Substitutions in a nanobody directed at the repressor YcgE

The target, the HTH-type transcriptional repressor YcgE from Desulfovibrionaceae, had the sequence: MEDLQEFKRYKIGQAAKAIGVKTYVLRFWEGEFDEIDPIRTESGQRLYTEEHLEIIREIKRLLYDEGLTIDGAKKKLRSREHSDILCEVRDELLAIRNLLKK

The starting binder, a 121-residue nanobody, had the sequence: QVQLQESGGGLVQPGGSLRLSCAASGRIFSDSFMSWFRQAPGKEREFVATAVWGSDFTFYADSVQGRFTVSRDNAKNTVYLQMNSLKPEDTAVYYCAILRVGRSSDDPEYWGQGTQVTVSS

This is the structural model for those sequences.
Amino acid sequence: MEDLQEFKRYKIGQAAKAIGVKTYVLRFWEGEFDEIDPIRTESGQRLYTEEHLEIIREIKRLLYDEGLTIDGAKKKLRSREHSDILCEVRDELLAIRNLLKK
Amino acid sequence: QVQLQESGGGLVQPGGSLRLSCAASGRIFSDSFMSWFRQAPGKEREFVATAVWGSDFTFYADSVQGRFTVSRDNAKNTVYLQMNSLKPEDTAVYYCAILRVGRSSDDPEYWGQGTQVTVSS
Repeated sequence: MEDLQEFKRYKIGQAAKAIGVKTYVLRFWEGEFDEIDPIRTESGQRLYTEEHLEIIREIKRLLYDEGLTIDGAKKKLRSREHSDILCEVRDELLAIRNLLKK
Repeated sequence: QVQLQESGGGLVQPGGSLRLSCAASGRIFSDSFMSWFRQAPGKEREFVATAVWGSDFTFYADSVQGRFTVSRDNAKNTVYLQMNSLKPEDTAVYYCAILRVGRSSDDPEYWGQGTQVTVSS
């Protein structure tokens, strides 16, 4: 059967509660971190997926646990995105190398 | 260490206006939330409005959206709450609070002593 967890949508109050912050903190982070970008309904209501919550948890960890400033957390998130792209390119190059050995 | 002092409360008729001030002593960091809360008798303290010290971000509770405006004067270390179109439901003690979200705090949550706002005919 279908995994309902993958389709779950959270309103801002539900998302804030799941993360452990106030709704206005989440509204502020949305304006500071482009990576959040929740789904918008026709009425303009915010809907968060589990992927959005994972991003928000990482932002919280960077700010609360690592003690970074907002700007420091932005830099760290963007650095990780760049690193992920490099890993994908490396994997592609390794796959090509394996083909050429034949 | 930060100390907060609210002022500007009073008695006003429905439809009237008041401007609350919150003067802070001490350093306010640019990522601090400077917030207003209120507490009516027998009710829990509720969020009213907030501004971030180093940003144009503001946010309002639904019950006050369009009637209240938060602003700040960095030179005076002061945040303001302009309250227009006041209703009896706005009657409460209003508290200023400063919070720096996302940091292990050497400045834990600070609250002022509160200022009474009474809206009555």

The target site comprised Tyr24, Val25, Arg27, Phe28, Glu32, Tyr64 and Ile70 in helices, and Gly20, Val21, Lys22 and Thr69 in loops. Initially, the binder's Phe33 (CDR1), Phe47 (framework) and Thr50, Val52, Phe57 and Phe59 (CDR2) lay against the patch formed by Tyr24, Val25, Arg27 and Phe28. Numbering is sequential along each chain and follows no antibody scheme. Every structure and outcome below was computed, and none was measured. Each trial modified the working design, meaning the best design up to that point.

1. When it came to F57R and V101E, predicted binding got worse. The binder's Phe57 had rested against the target's Arg27 and Phe28, while Val101 in CDR3 grazed Trp29 and Tyr64. The variant could not be placed reliably. An arginine facing Arg27 may have been repelled, although either new charge could have been responsible.

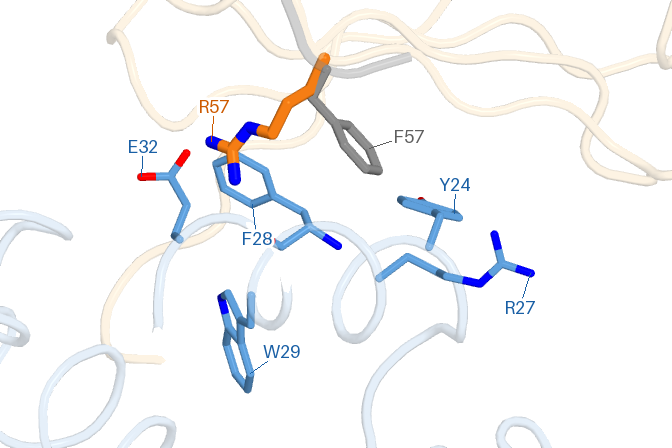
F57R laid onto the earlier design's pose near Tyr24, Arg27, Phe28, Trp29 and Glu32, with the old side chain gray, the new one orange and target residues blue. The close-ups each come from a single predicted structure, whose polar contacts are dashed; the text goes by what most predictions agree on, which may be fewer bonds.

2. The binder with T58K and R103Y was a comparable predicted hit to the working design. Neither position 58 in CDR2 nor position 103 in CDR3 touched the target consistently, before or after, which probably explained their tolerance. The starting design was kept.

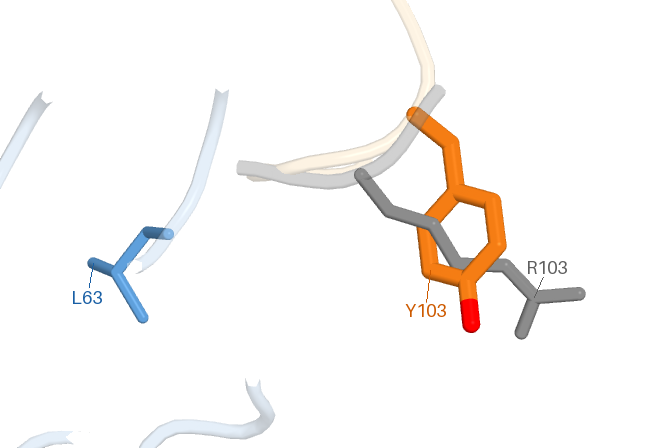
R103Y, shown with the target's Leu63.

3. The model estimated that S35R and F59W diminished binding. The binder's Ser35 in CDR1 had brushed the target's Tyr24, and Phe59 had lain against Tyr24 and Arg27. Both replacements were larger and may have crowded Tyr24, but no dependable pose emerged to show this.

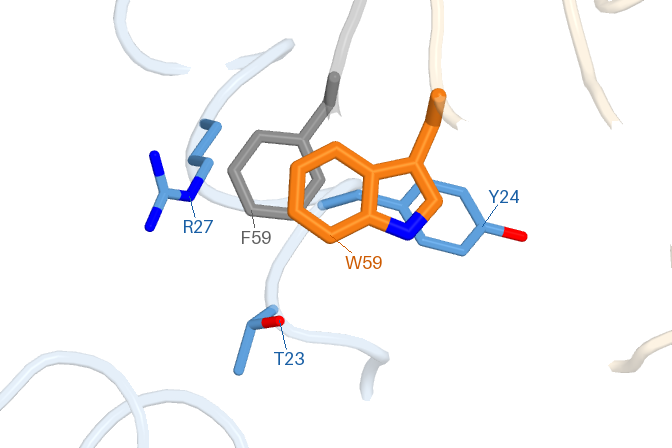
F59W beside the target's Thr23, Tyr24 and Arg27.

4. In this binder, F57L with G102S reduced predicted binding. Leucine preserved hydrophobicity at position 57 but lacked the flat ring that had met the target's Arg27 and Phe28. Gly102 in CDR3 had only skimmed the target's Leu63 and Tyr64. The variant's placement was uncertain, and the two effects could not be separated.

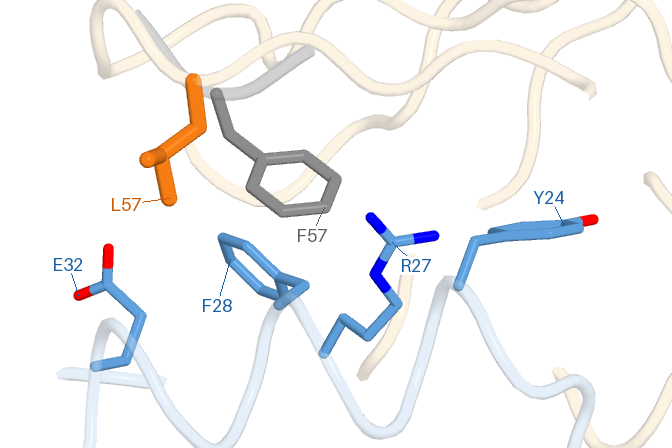
F57L beside the target's Tyr24, Arg27, Phe28 and Glu32.

5. As a variant of the working design, F57V with L99G was predicted to be a weaker binder. Valine offered less surface to the target's Arg27 and Phe28, and glycine removed a CDR3 side chain that had lightly touched Tyr24. No reliable complex resulted. Phe57 had now been replaced in three weaker variants, suggesting that its ring mattered.

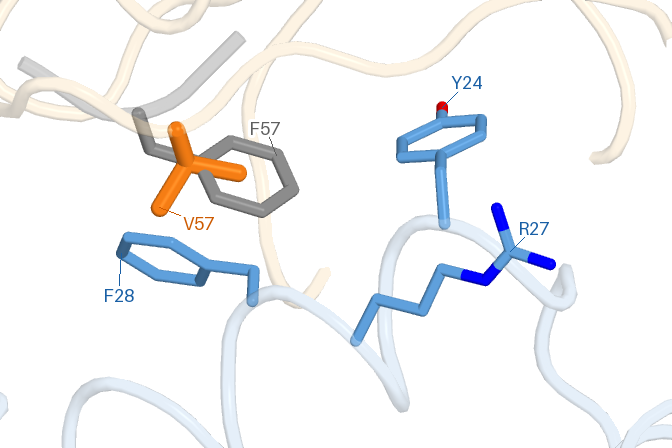
F57V beside the target's Tyr24, Arg27 and Phe28.

6. With V101I and P108S, predicted binding stayed about where it was. The binder's Val101 had made only glancing contact with the target's Trp29 and Tyr64, and Pro108 in CDR3 had made none that persisted. Little was apparently at stake, but the variant's pose was uncertain and the tie said little about isoleucine's fit. Neither substitution was retained.

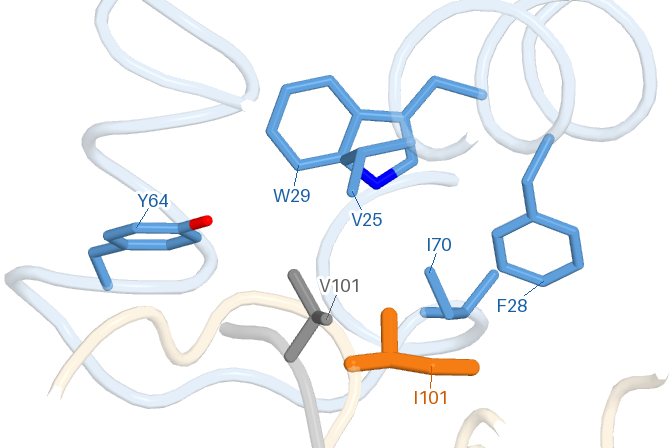
V101I among the target's Val25, Phe28, Trp29, Tyr64 and Ile70.

7. The binder with S55H and R103S was a stronger predicted hit than the working design. In CDR2, Ser55 had scarcely reached the target's Phe28, whereas histidine set its ring against it. Ser103 brushed the target's Tyr64, where arginine had held no lasting contact. Elsewhere, the binder's Asp31 gained a hydrogen bond to the backbone of Ile70, and its Asp107 a salt bridge to Lys22. Fuller coverage of Phe28 was a plausible cause, though the trial did not isolate it. Both substitutions were carried forward.

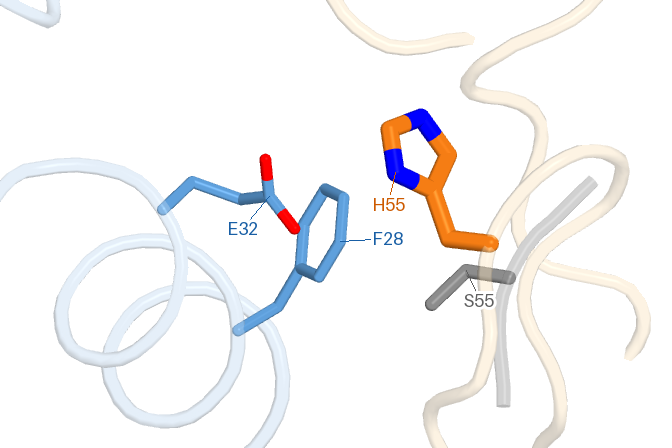
S55H beside the target's Phe28 and Glu32.

8. The model estimated that F33V and V52I greatly diminished binding. The binder's Phe33 had spanned the target's Tyr24, Val25 and Phe28, with Val52 also against Phe28. The variant had no trustworthy pose. Shrinking the ring probably left a gap in the hydrophobic centre, although the larger isoleucine might also have fitted poorly.

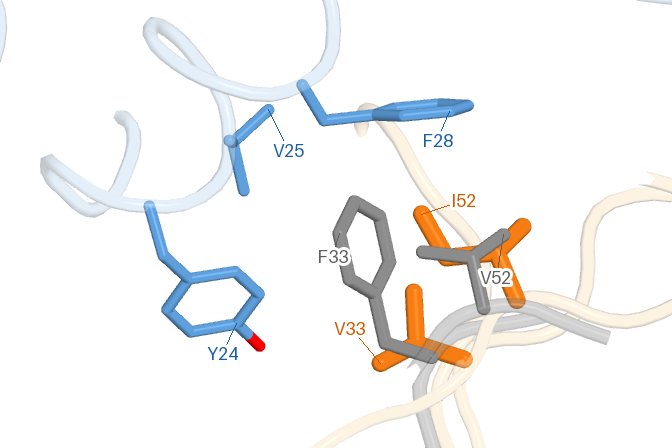
F33V and V52I beside the target's Tyr24, Val25 and Phe28.

9. In this binder, V52L with F59L sharply reduced predicted binding. One substitution lengthened the side chain touching the target's Phe28, and the other removed the ring lying against Tyr24 and Arg27. No convincing pose remained. Since both replacements were hydrophobic, this patch appeared to need particular shapes as well as nonpolar surface.

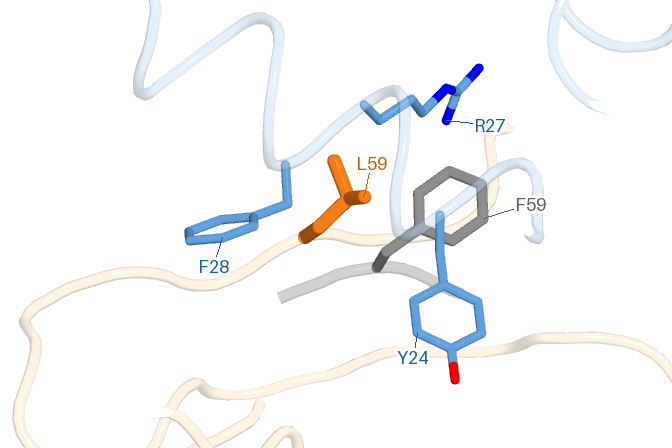
F59L beside the target's Tyr24, Arg27 and Phe28.

10. As a variant of the working design, F57S with G102S was expected to bind more weakly. A small polar serine could hardly cover the target's Arg27 and Phe28 as Phe57 had, while Gly102 had been only marginally in touch with Leu63 and Tyr64. The complex was poorly defined, and a contribution from G102S could not be excluded.

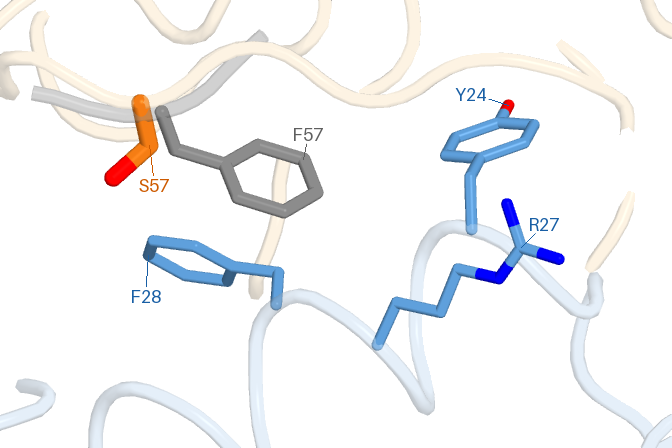
F57S beside the target's Tyr24, Arg27 and Phe28.

11. When it came to F57M and G102R, predicted binding worsened. Methionine offered the target's Arg27 and Phe28 a flexible chain in place of a ring, and arginine added bulk and charge near Leu63 and Tyr64. The pose was again unresolved. Five replacements of Phe57 had fared worse, each with a second substitution, and the missing aromatic ring was their simplest shared explanation.

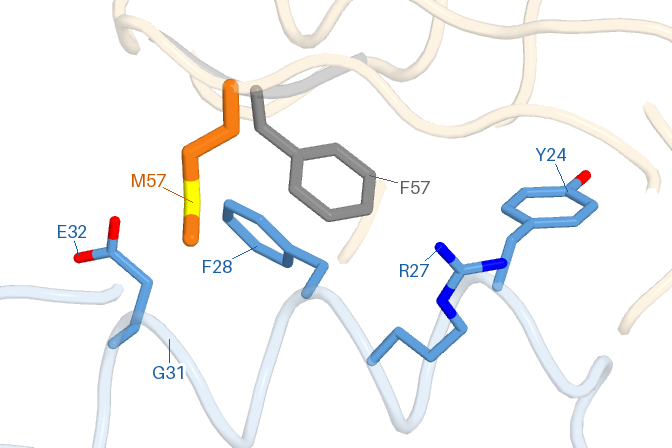
F57M beside the target's Tyr24, Arg27, Phe28, Gly31 and Glu32.

12. The binder with L99E and V101G was a stronger predicted hit than the working design. Leu99 had only grazed the target's Tyr24 and Val25, whereas glutamate formed a hydrogen bond to Tyr24 and a salt bridge to Lys22. Val101 had by then been resting on the target's Leu63, while glycine merely brushed Tyr64. The pose shifted, and the binder's Asp107 lost its salt bridge to Lys22. Glutamate seemed well matched to this polar edge, and glycine may have let the loop settle. Both were carried forward.

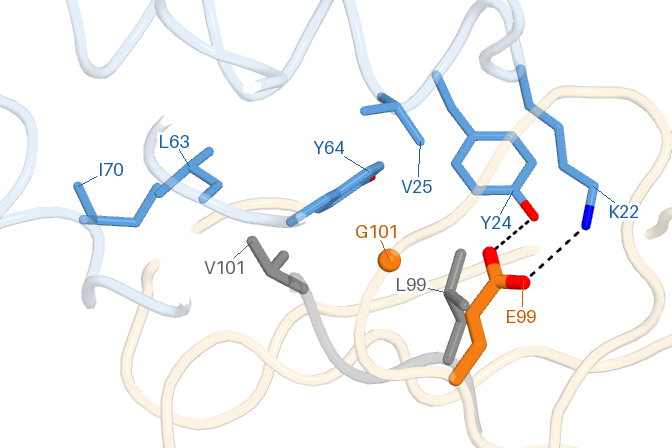
L99E and V101G among the target's Lys22, Tyr24, Val25, Leu63, Tyr64 and Ile70.

13. The model estimated that S35R and S104R greatly diminished binding. The binder's Ser35 had sat just within reach of the target's Tyr24, and Ser104 in CDR3 just within reach of Gly20. The variant could not be positioned with confidence. Two long cationic side chains may have lacked room or been repelled by Lys22, and S35R had now appeared in two poorer variants.

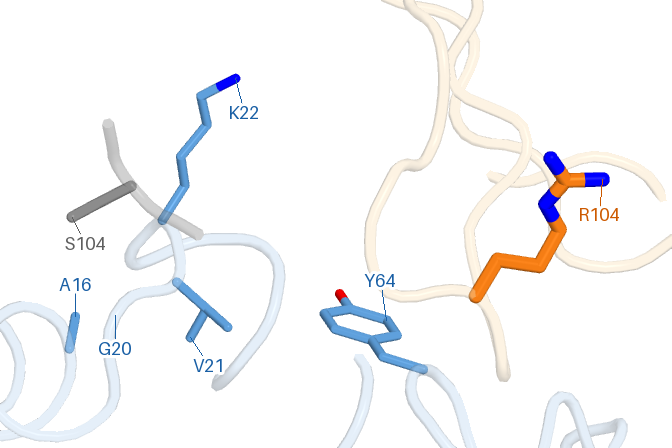
S104R laid onto the earlier design's pose near the target's Ala16, Gly20, Val21, Lys22 and Tyr64.

14. In this binder, G102I with E109L boosted predicted binding. Gly102 had made a backbone hydrogen bond to the target's Tyr64, and isoleucine instead laid a hydrophobic side chain against that residue. Position 109 in CDR3 had no persistent target contact in either form. The new packing was the visible change, but an indirect effect of E109L remained possible. Both substitutions entered the working design.

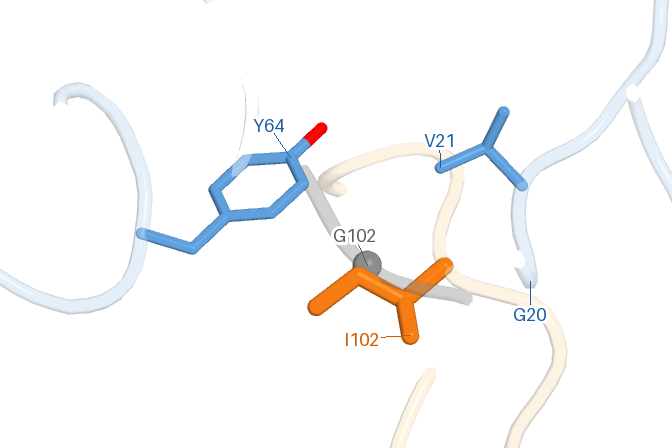
G102I beside the target's Gly20, Val21 and Tyr64.

15. As a variant of the working design, F59E with P108F was predicted to be a weaker binder. Glu59 still lay against the target's Tyr24 and Arg27 and added a salt bridge to Arg27, while position 108 stayed out of steady contact. The binder's His55 gained a hydrogen bond to Glu32, but its Glu99 no longer packed against Tyr24. The new polar contacts apparently did not repay the loss of the aromatic ring.

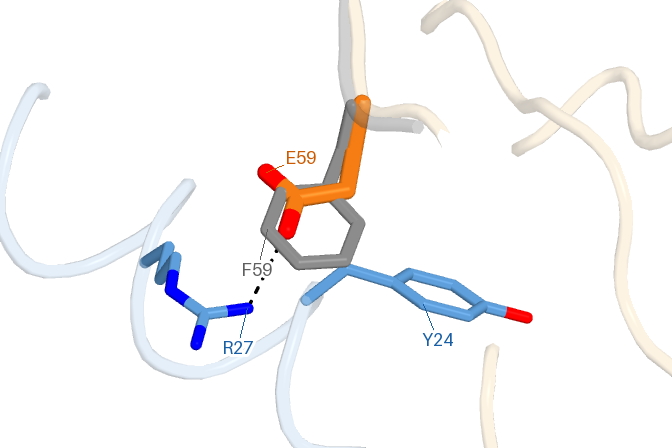
F59E beside the target's Tyr24 and Arg27.

16. With I102G and P108F, predicted binding remained about the same. Restoring glycine exchanged packing against the target's Tyr64 for backbone hydrogen bonds to Lys22 and Tyr64, and Phe108 newly brushed Lys22. The binder's His55 gained a hydrogen bond to Glu32, and its Ser103 one to the backbone of Gly20. These contacts may have offset the lost packing, so isoleucine did not appear indispensable. The working design was unchanged.

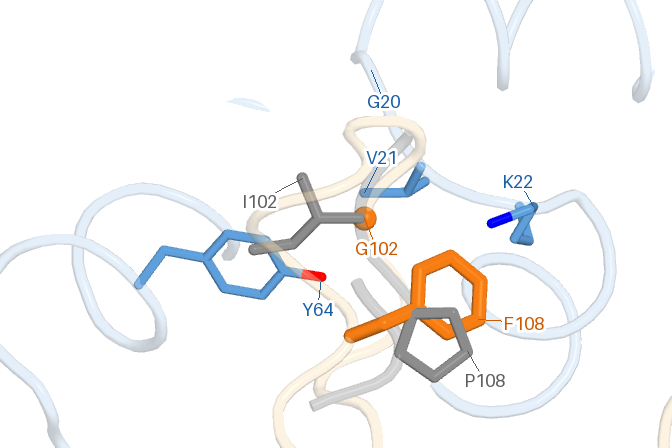
I102G and P108F beside the target's Gly20, Val21, Lys22 and Tyr64.

17. The binder with H55S and I102G was a far weaker predicted hit than the working design. His55 had covered the target's Phe28 and Ile70, whereas serine only grazed Phe28, and the binder's Asp31 lost its hydrogen bond to the Ile70 backbone. Gly102 again traded packing for a backbone hydrogen bond to Tyr64. Because I102G had been tolerated in trial 16, albeit alongside P108F, losing histidine was the likelier cause.

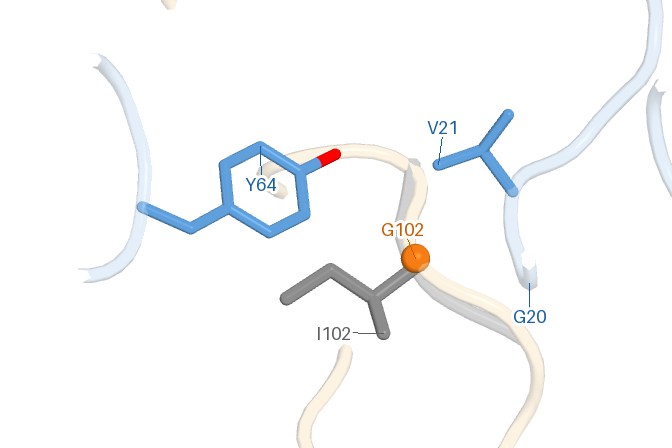
I102G beside the target's Gly20, Val21 and Tyr64.

18. The model estimated that G101E and S103Y greatly diminished binding. Gly101 had shared a backbone hydrogen bond with the target's Lys22, while glutamate made no lasting contact. Ser103 had nestled against Gly20 and hydrogen-bonded to the backbones of Gly20 and Val21, whereas tyrosine lay against Leu63. The binder's Ile102 gained contact with Val25, but Glu99 lost its packing against Tyr24 and Arg100 its backbone hydrogen bond to Tyr64. Tyrosine had been tolerated in trial 2, when position 103 was unengaged, but CDR3 now seemed to fit too closely for this pair of larger residues.

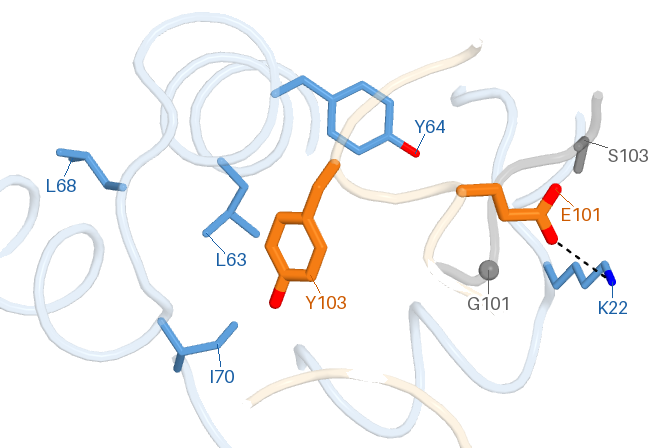
S103Y and G101E, with the old binder laid onto the new pose, near the target's Lys22, Leu63, Tyr64, Leu68 and Ile70.

The best design overall came from trial 14 and carried S55H, L99E, V101G, G102I, R103S and E109L. It was predicted to bind far better than the starting nanobody, with moderate confidence in the modelled interface.

Its sequence was: QVQLQESGGGLVQPGGSLRLSCAASGRIFSDSFMSWFRQAPGKEREFVATAVWGHDFTFYADSVQGRFTVSRDNAKNTVYLQMNSLKPEDTAVYYCAIERGISSSDDPLYWGQGTQVTVSS

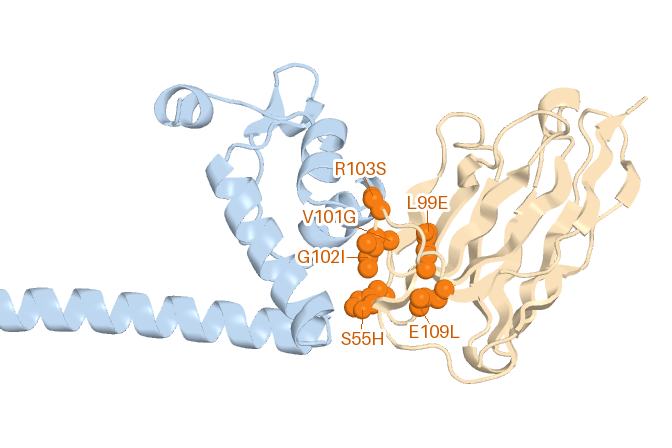
The whole final complex, with the target pale blue, the binder pale orange and side chains that differ from the start as orange spheres.

The predictions favored an aromatic-rich binder surface over the target's Tyr24, Val25, Arg27 and Phe28: phenylalanine at positions 33, 57 and 59, supported by Phe47, Thr50 and a compact Val52. At its edge, they favored histidine at position 55 against Phe28 and Ile70, with Asp31 bonding to the Ile70 backbone. In CDR3, they favored glutamate at 99 to hydrogen-bond to Tyr24, and small residues, Gly101 and Ser103, to approach the target's backbone from Gly20 to Lys22. The target's Tyr64 was met by the backbone of Arg100 and by isoleucine at 102, although glycine could serve there in one context.

Since substitutions were made in pairs, the cautions were also inferences. The predictions disfavored replacing the three central phenylalanines, even with other hydrophobic residues or to gain a salt bridge. They also argued against enlarging Val52, shrinking His55, placing arginine at 35 or 104, putting glutamate at 101, and adding bulk at 103 once that residue lay against the target's loop.